Editing a minibinder against tRNA (guanine-N(1)-)-methyltransferase

The target is tRNA (guanine-N(1)-)-methyltransferase from a Marinimicrobia bacterium.

Target sequence, possibly a single domain: MSFNVITPFPAMFDAVLNESILLKAKQKNIAEYNIFNLFNYLDNSSDRIDDYPFGGGEGMLLKAEPIFNAFESIKSTFRNNKPRVIFPTPDGKIFNHSKAKELSEESNLIFICGHYKGIDQRVRDEIVTDEISIGDFVLTGGELPSMIMIDSIVRLKEGVLNNYKSAKKDSFYDFLLDGPHYTRPRDFKGINVPEVLLSGNHKKIKDWFLNQREEKTKKLRLDLWEKYKSIKTEKK

Starting minibinder, 71 residues: SKDEEYMEALRKAAHMSREEAAEVLRKIKERRLKDGEEVELTKKRINGFIDILASNKDLPESVLKRLVKNI

Modelled complex:
């Protein structure tokens, strides 16, 4: 699966894509990360990538020309590919596990990283297929949201995590938060691991964990709890 | 085979400067045109290939095969 990023700041990706799970996914040939420097796609290399908006206002936005050129170059490199084109923006639909799973089924993704006021509207209208938000806040650019999405998508690919069953369990999305986890030692500063987790009884452990997830979700995320209850009621 | 020669050339180009890598791509285009193969290698496509090469320290065989196929 290829992840193709259009950005004026390619160096921002170096550490994130070359460490830990994302590096391992690349080494296993499960993921390919291609970073396209927006400055290389100007028709005239002396031109700027940004300009002032028509109709006034403060700030600039990224011009359509270099973005269109980079997009066409990426498409021609893969030949006859129709990749999903993601623009990270607060205007978009909220990114979640369901969206990450949907995008994980694609062969090629393109991320367009906006700066300043964003990108020319003609790019959004003619090229962008998915406008995606990571939350109701504004960032200085689309690079950080793109890296968040890449991480979330790559971890869902078969062979990336040591236990593919964890990714398969995510396919039965149940709207429950994760439960509490404990590791060695059994007693840490007088704080003990719950006895059920030391019992070796798989059924009791599973039931205990489910109860902890339900209690946590009800307390912290009533919106998810209500969705969980509605699905649980429909499931016979 | 010619595809193996091109893959080796691209493997080396991944460790070159952008100008040197562009020259490797142009030489491959010239050889393909002499052999009667149709190859469209525009300036935009050259820049796309170079950015893929620059993004990867070691190119997997699958990536090299795809790049050779699409030159």
């Amino acid at each position: 699966m290829s992840f193709n990023v259009i950005t004026p700041f390619p160096a921002m990706f170096d550490a994130v894509l070359n460490e830990s799970i994302l590096l391992k996914a690349k080494q296993k040939n499960i993921a390919e990360y291609n970073i396209f420097n927006l400055f290389n796609y100007l028709d005239n290399s002396s031109d700027r990538i940004d300009d002032y908006p028509f109709g006034g206002g403060e700030g600039m936005l990224l011009k359509a020309e270099p973005i269109f050129n980079a997009f066409e170059s990426i498409k021609s490199t893969f030949r006859n590919n129709k990749p999903r084109v993601i623009f990270p923006t607060p205007d978009g639909k909220i990114f979640n596990h369901s969206k990450a799973k949907e995008l994980s089924e694609e062969s090629n993704l393109i991320f367009i990283c906006g700066h300043y006021k964003g990108i020319d509207q003609r790019v959004r209208d003619e090229i962008v297929t998915d406008e995606i938000s990571i939350g109701d806040f504004v960032l200085t650019g689309g690079e950080l949201p793109s890296m968040i999405m890449i991480d979330s998508i790559v971890r869902l690919k078969e062979g990336v995590l040591n236990n593919y069953k964890s990714a398969k369990k995510d396919s039965f999305y149940d709207f429950l938060l994760d439960g509490p986890h404990y590791t060695r030692p059994r007693d840490f500063k007088g704080i003990n691991v719950p006895e059920v987790l030391l019992s070796g009884n798989h059924k009791k452990i599973k039931d205990w964990f489910l109860n902890q997830r339900e209690e946590k979700t009800k307390k912290l995320r009533l919106d998810l709890w209500e969705k969980y209850k509605s699905i649980k009621t429909e499931k016979k | 085979s010619k595809d193996e020669e091109y893959m080796e050339a691209l493997r080396k180009a991944a460790h070159m400067s952008r100008e040197e890598a562009a020259e490797v791509l142009r030489k491959i285009k010239e050889r393909r045109l002499k052999d009667g193969e149709e190859v469209e290698l525009t300036k935009k496509r050259i820049n796309g290939f170079i950015d893929i090469l620059a993004s990867n320290k070691d190119l997997p065989e699958s990536v090299l095969k795809r790049l050779v196929k699409n030159i």

All structures and outcomes described here are computed predictions that no measurement has verified.

The first candidate, D51K, looks like a far worse binder than the template (the best design so far, here the starting one). Asp51, on the binder's third helix, lies against target Phe36 and Tyr41 and hydrogen-bonds to target Asn40 and Tyr41. Lysine is longer, oppositely charged and unable to accept hydrogen bonds with its side chain, which may be why the variant has no reliable placement on the target.

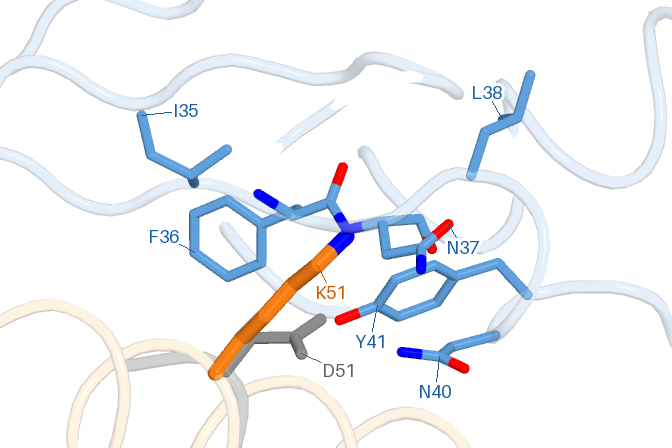
D51K laid onto the template's pose, with the old side chain gray, the new one orange, and target residues including Phe36, Asn40 and Tyr41 blue. In every panel, a dashed line is a polar contact in that particular model; the text follows the consensus of the predictions, so the two can differ.

If S55N/L67T is made, binding is likely to be poorer. Binder Ser55 rests on target Asn34 and hydrogen-bonds to the backbone of target Ile35, while Leu67, on the binder's fourth helix, has no steady partner. The variant's placement is uncertain. Asparagine may be too large so close to the target strand, but the two edits cannot be separated.

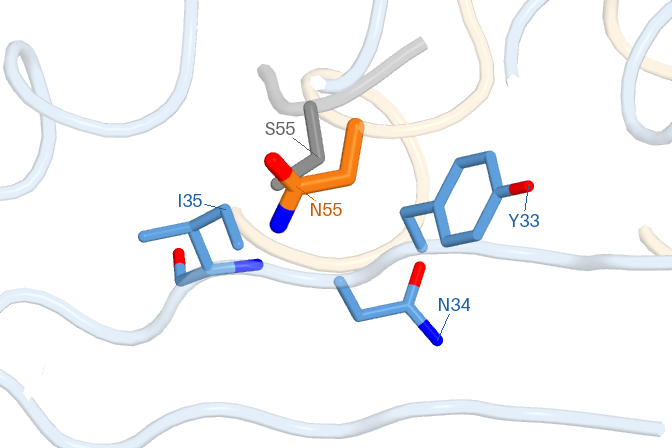
S55N laid onto the template's pose, beside target Tyr33, Asn34 and Ile35.

The L67N variant is predicted to bind about as well as the template. Neither side chain makes steady contact with the target, which may explain the tolerance. Binder Gly48, Val63 and Asn70 lose contacts with target Ser73, Glu32 and Thr77, respectively, at no evident cost. The edit is not kept.

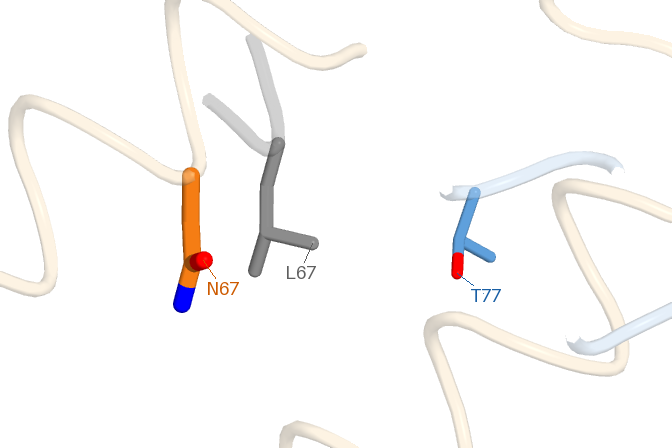
L67N near target Thr77.

The I52L variant looks like a worse binder than the template. Binder Ile52 nestles against target Asn34, Phe36 and Thr77, and with leucine no dependable binding arrangement emerges. The two side chains match in size and are both nonpolar, so isoleucine's branching close to the backbone probably fits this patch better.

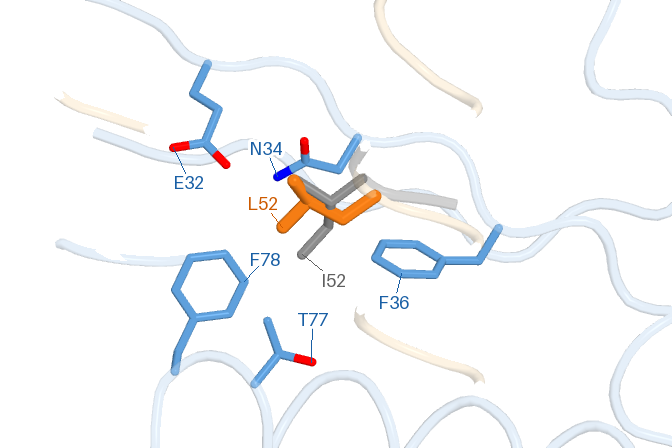
I52L among target Asn34, Phe36, Thr77 and Phe78.

With D51Y/R66N, binding is likely to be much poorer. Bulky tyrosine replaces the aspartate that bonds to target Asn40 and Tyr41, and neutral asparagine cannot keep binder Arg66's salt bridge to target Glu32. Either change could account for the variant's lack of a clear position on the target.

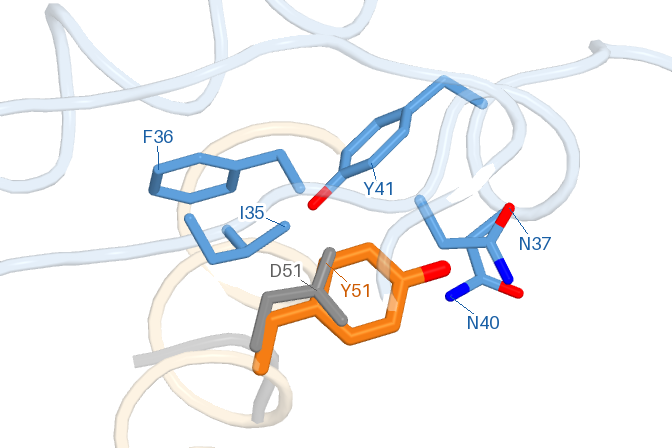
D51Y laid onto the template's pose, near target Phe36, Asn40 and Tyr41.

The N47S variant is expected to bind the target about equally well. Binder Asn47 hydrogen-bonds to the backbone of target Asn40. The shorter serine loses that bond but still leans on target Tyr41 and bonds to it through its own backbone. A new salt bridge between binder Lys44 and target Asp43 may offset the loss. The template is unchanged.

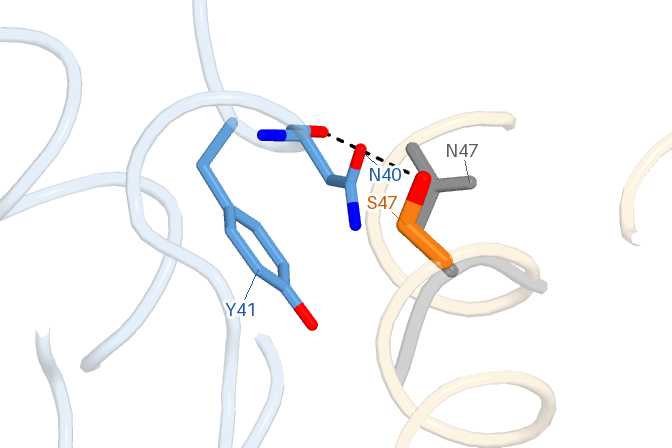
N47S beside target Asn40 and Tyr41.

R45Q looks neither better nor worse for binding. Binder Arg45 lies against target Ser76, close to the like charge of target Arg79. Glutamine removes that presumed repulsion but only grazes target Ser73 and Ser76. Binder Lys44 gains a salt bridge to target Asp43, while binder Asn70 stops resting on target Arg79. These changes may cancel, and the edit is dropped.

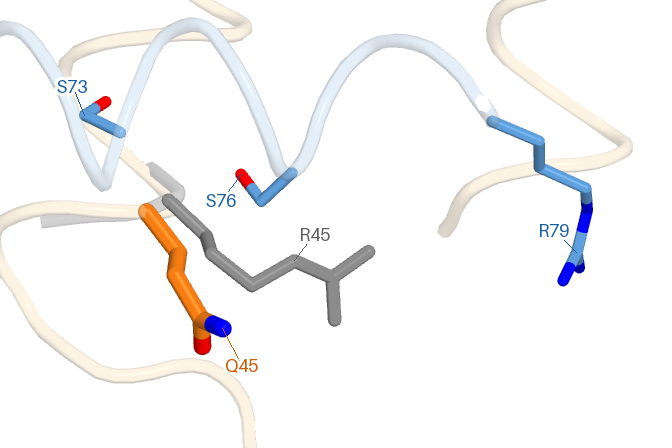
R45Q near target Ser73, Ser76 and Arg79.

If N47D/R66N is made, binding is likely to be poorer. Aspartate cannot donate the hydrogen bond that binder Asn47 presumably gives to the backbone of target Asn40, and target Glu32 loses its charged partner. The variant cannot be placed with confidence, so each edit's share is unclear.

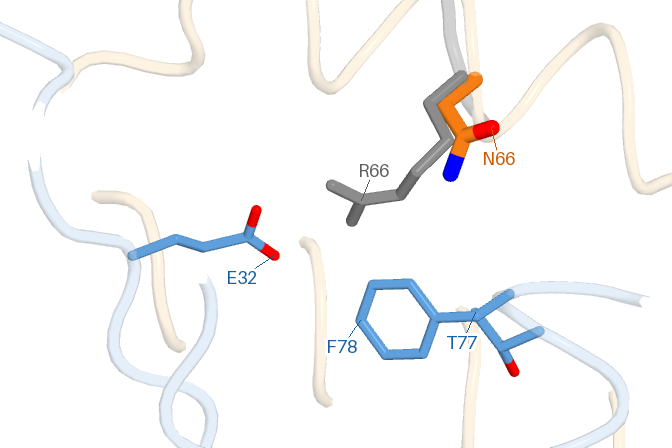
R66N laid onto the template's pose, near target Glu32, Thr77 and Phe78.

The N47D/S55G variant is predicted to bind worse, and its contacts are unresolved. Glycine lacks the hydroxyl that reaches the backbone of target Ile35 and tends to loosen helices. Since neutral serine is tolerated at binder position 47, any harm there may come from the added charge, though neither edit is tested alone.

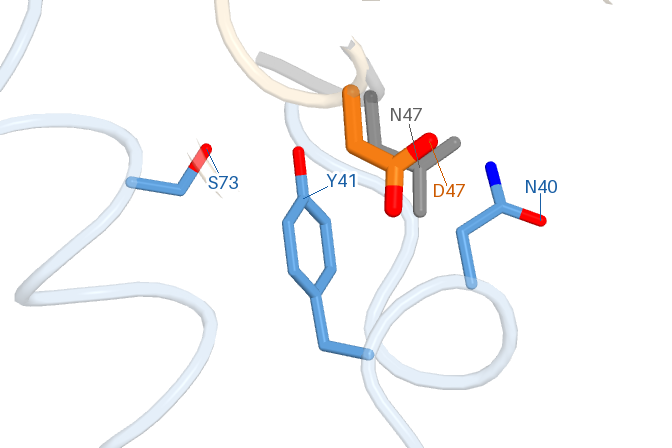
N47D near target Asn40, Tyr41 and Ser73.

The I52H variant looks like a weaker binder than the template. A flat, polar ring replaces the branched hydrocarbon that sits against target Asn34, Phe36 and Thr77, and no convincing complex results. Together with I52L, this suggests a site that is selective about shape.

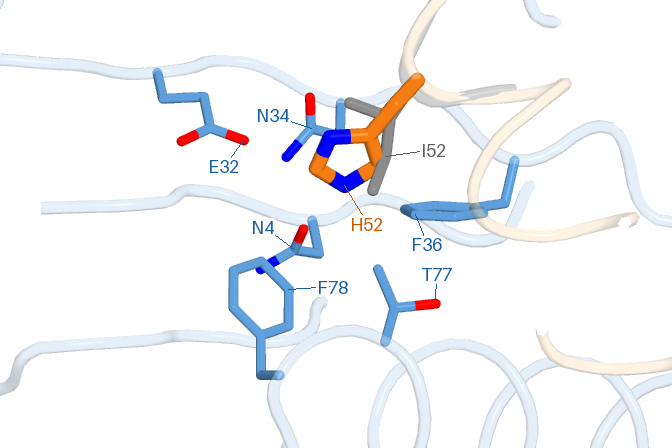
I52H laid onto the template's pose, among target Asn34, Phe36, Thr77 and Phe78.

With R18H, binding is likely to be poorer. Arg18, on the binder's second helix, only brushes target Asn40, yet the histidine variant has no settled placement. So slight a contact does not explain the result.

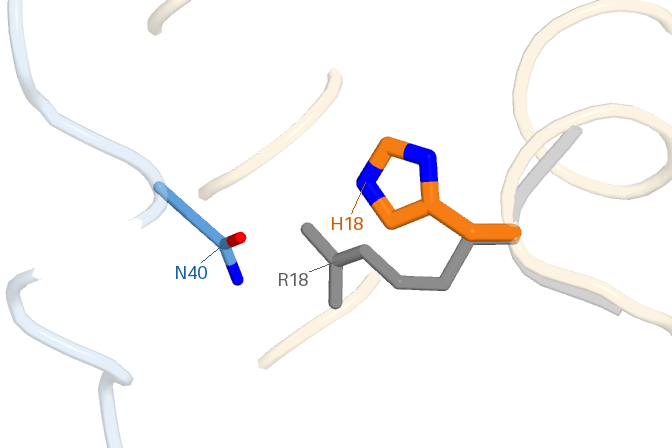
R18H laid onto the template's pose, near target Asn40.

The D51I/N70F variant is expected to bind far worse, and where it sits is uncertain. Isoleucine cannot reproduce binder Asp51's hydrogen bonds to target Asn40 and Tyr41, nor can phenylalanine reproduce binder Asn70's bond to the backbone of target Thr77. The resemblance to D51K points to position 51, without clearing position 70.

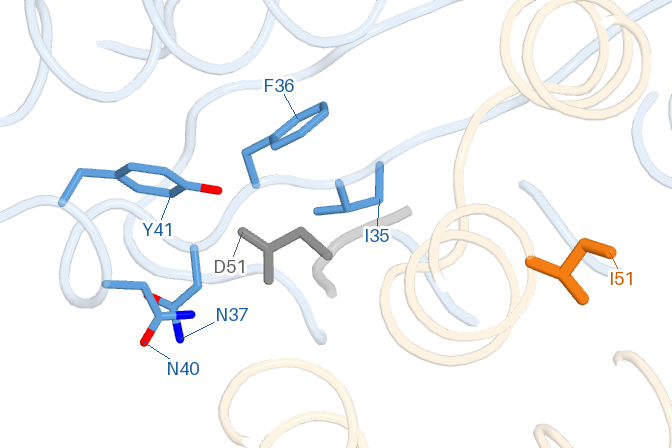
D51I laid onto the template's pose, near target Phe36, Asn40 and Tyr41.

The L59N/N70Y candidate looks like a far better binder and becomes the template. In a binder loop, Leu59 has no steady partner, whereas Asn59 lightly touches target Lys26 and Gln27. Binder Tyr70 gives up asparagine's backbone bond to target Arg79 and its bond to target Thr77, but still lies against Arg79 and now hydrogen-bonds to it with its side chain. Binder Ser62 also gains a hydrogen bond to target Asn29. A ring bearing a hydroxyl plausibly suits arginine's flat, charged end, but the gain belongs to the pair of edits.

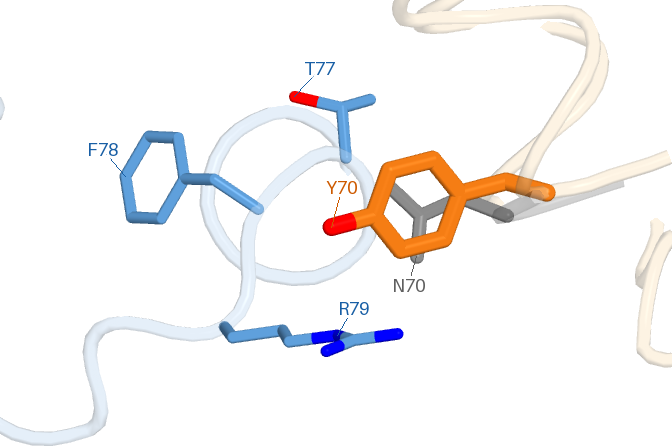
N70Y beside target Thr77, Phe78 and Arg79.

If R66A is made on this new template, binding is likely to be much poorer. Binder Arg66 forms a salt bridge with target Glu32 and a hydrogen bond to the backbone of target Thr77. Alanine can make neither, and the variant finds no reliable position. This single edit suggests that arginine's reach and charge anchor the fourth helix.

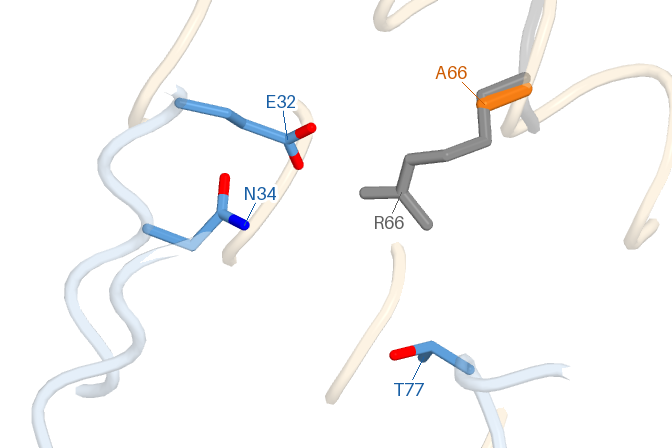
R66A near target Glu32, Asn34 and Thr77.

The D51N/S55N variant is predicted to bind far worse, with no trustworthy contacts to compare. In the template, Asp51 bonds to target Tyr41 and Ser55 to the backbone of target Ile35. Asparagine keeps the shape at position 51 but removes the charge, and adds bulk at position 55. Because S55N also appears in an earlier candidate predicted to be weaker, the lost charge cannot take sole blame.

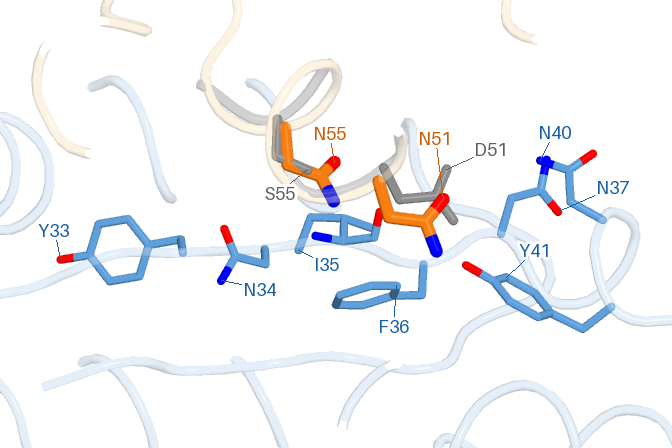
D51N/S55N laid onto the template's pose, along target Asn34, Ile35, Phe36 and Tyr41.

The S55T/Y70A variant looks like a worse binder than the template. Binder Thr55 keeps serine's contacts with target Asn34 and Ile35 and fits against Ile35 as well, while binder Asn56 gains a bond to the backbone of target Tyr33. Ala70, however, loses tyrosine's hold on target Arg79. That makes Y70A the likelier cause, although it is not isolated.

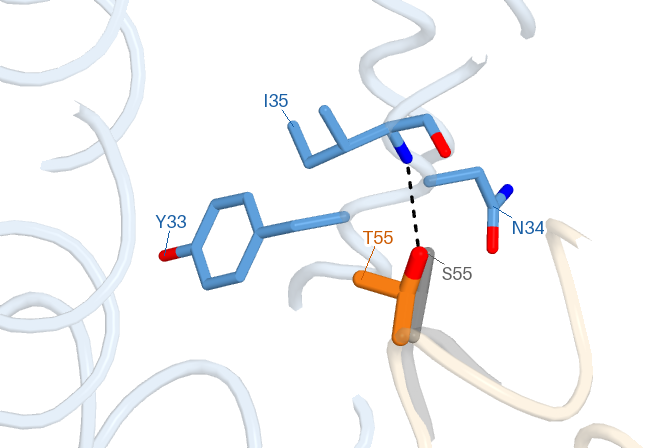
S55T beside target Tyr33, Asn34 and Ile35.

With K44A, binding is likely to be better, and the edit is kept. Binder Lys44 rests against target Glu72, whereas alanine retains only the backbone hydrogen bond to target Ser73. Binder Lys43 and Asn47 gain bonds to the backbones of target Asp43 and Asn40, and binder Arg45 shifts its bond from the backbone of target Ser76 to its side chain. Binder Gly48 loses its bond to target Ser73, and binder Asp51 its close packing with target Tyr41. Small, helix-favoring alanine may let the third helix settle more comfortably.

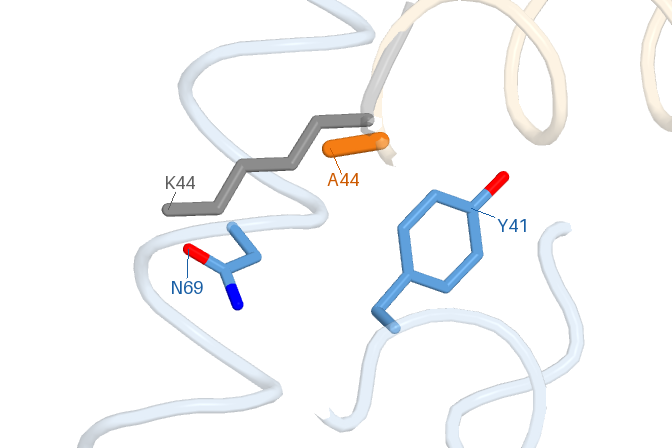
K44A, with the old binder laid onto the new pose, near target Tyr41 and Asn69.

The best design overall carries K44A/L59N/N70Y and is predicted to bind far better than the start, with a confidently modelled interface.

Final sequence: SKDEEYMEALRKAAHMSREEAAEVLRKIKERRLKDGEEVELTKARINGFIDILASNKDNPESVLKRLVKYI

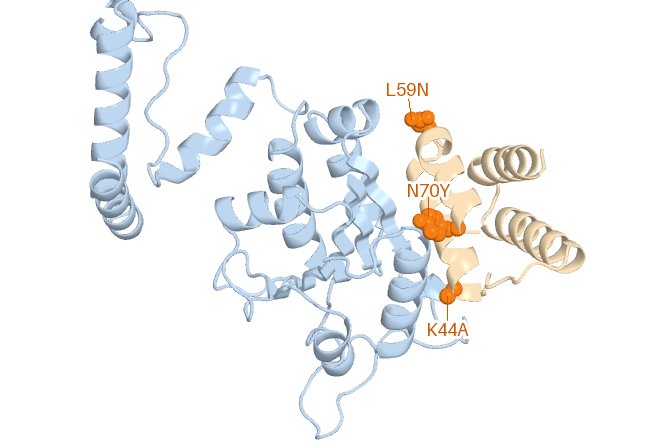
The final complex, with the target pale blue, the binder pale orange and the side chains changed by K44A/L59N/N70Y as orange spheres.

The predictions favor a binder that holds this target through its third and fourth helices. On the third, they favor aspartate at 51, against target Phe36 and bonded to Tyr41, and isoleucine at 52, against target Asn34, Phe36 and Thr77. A small hydroxyl side chain at 55 appears to suit the backbone of target Ile35, and alanine is preferred to lysine at 44. On the fourth helix, they favor arginine at 66, spanning target Glu32 and Thr77. They also favor tyrosine at 70, introduced together with Asn59; in the final model its ring lies against target Thr77 and Phe78 rather than Arg79.

Binder positions 45, 47 and 67 each tolerate the neutral polar replacement tried alone there. The predictions argue against replacing Asp51, reshaping Ile52, shortening Arg66 or putting histidine at 18. On the weaker evidence of paired edits, they also disfavor aspartate at 47, asparagine or glycine at 55, and alanine at 70.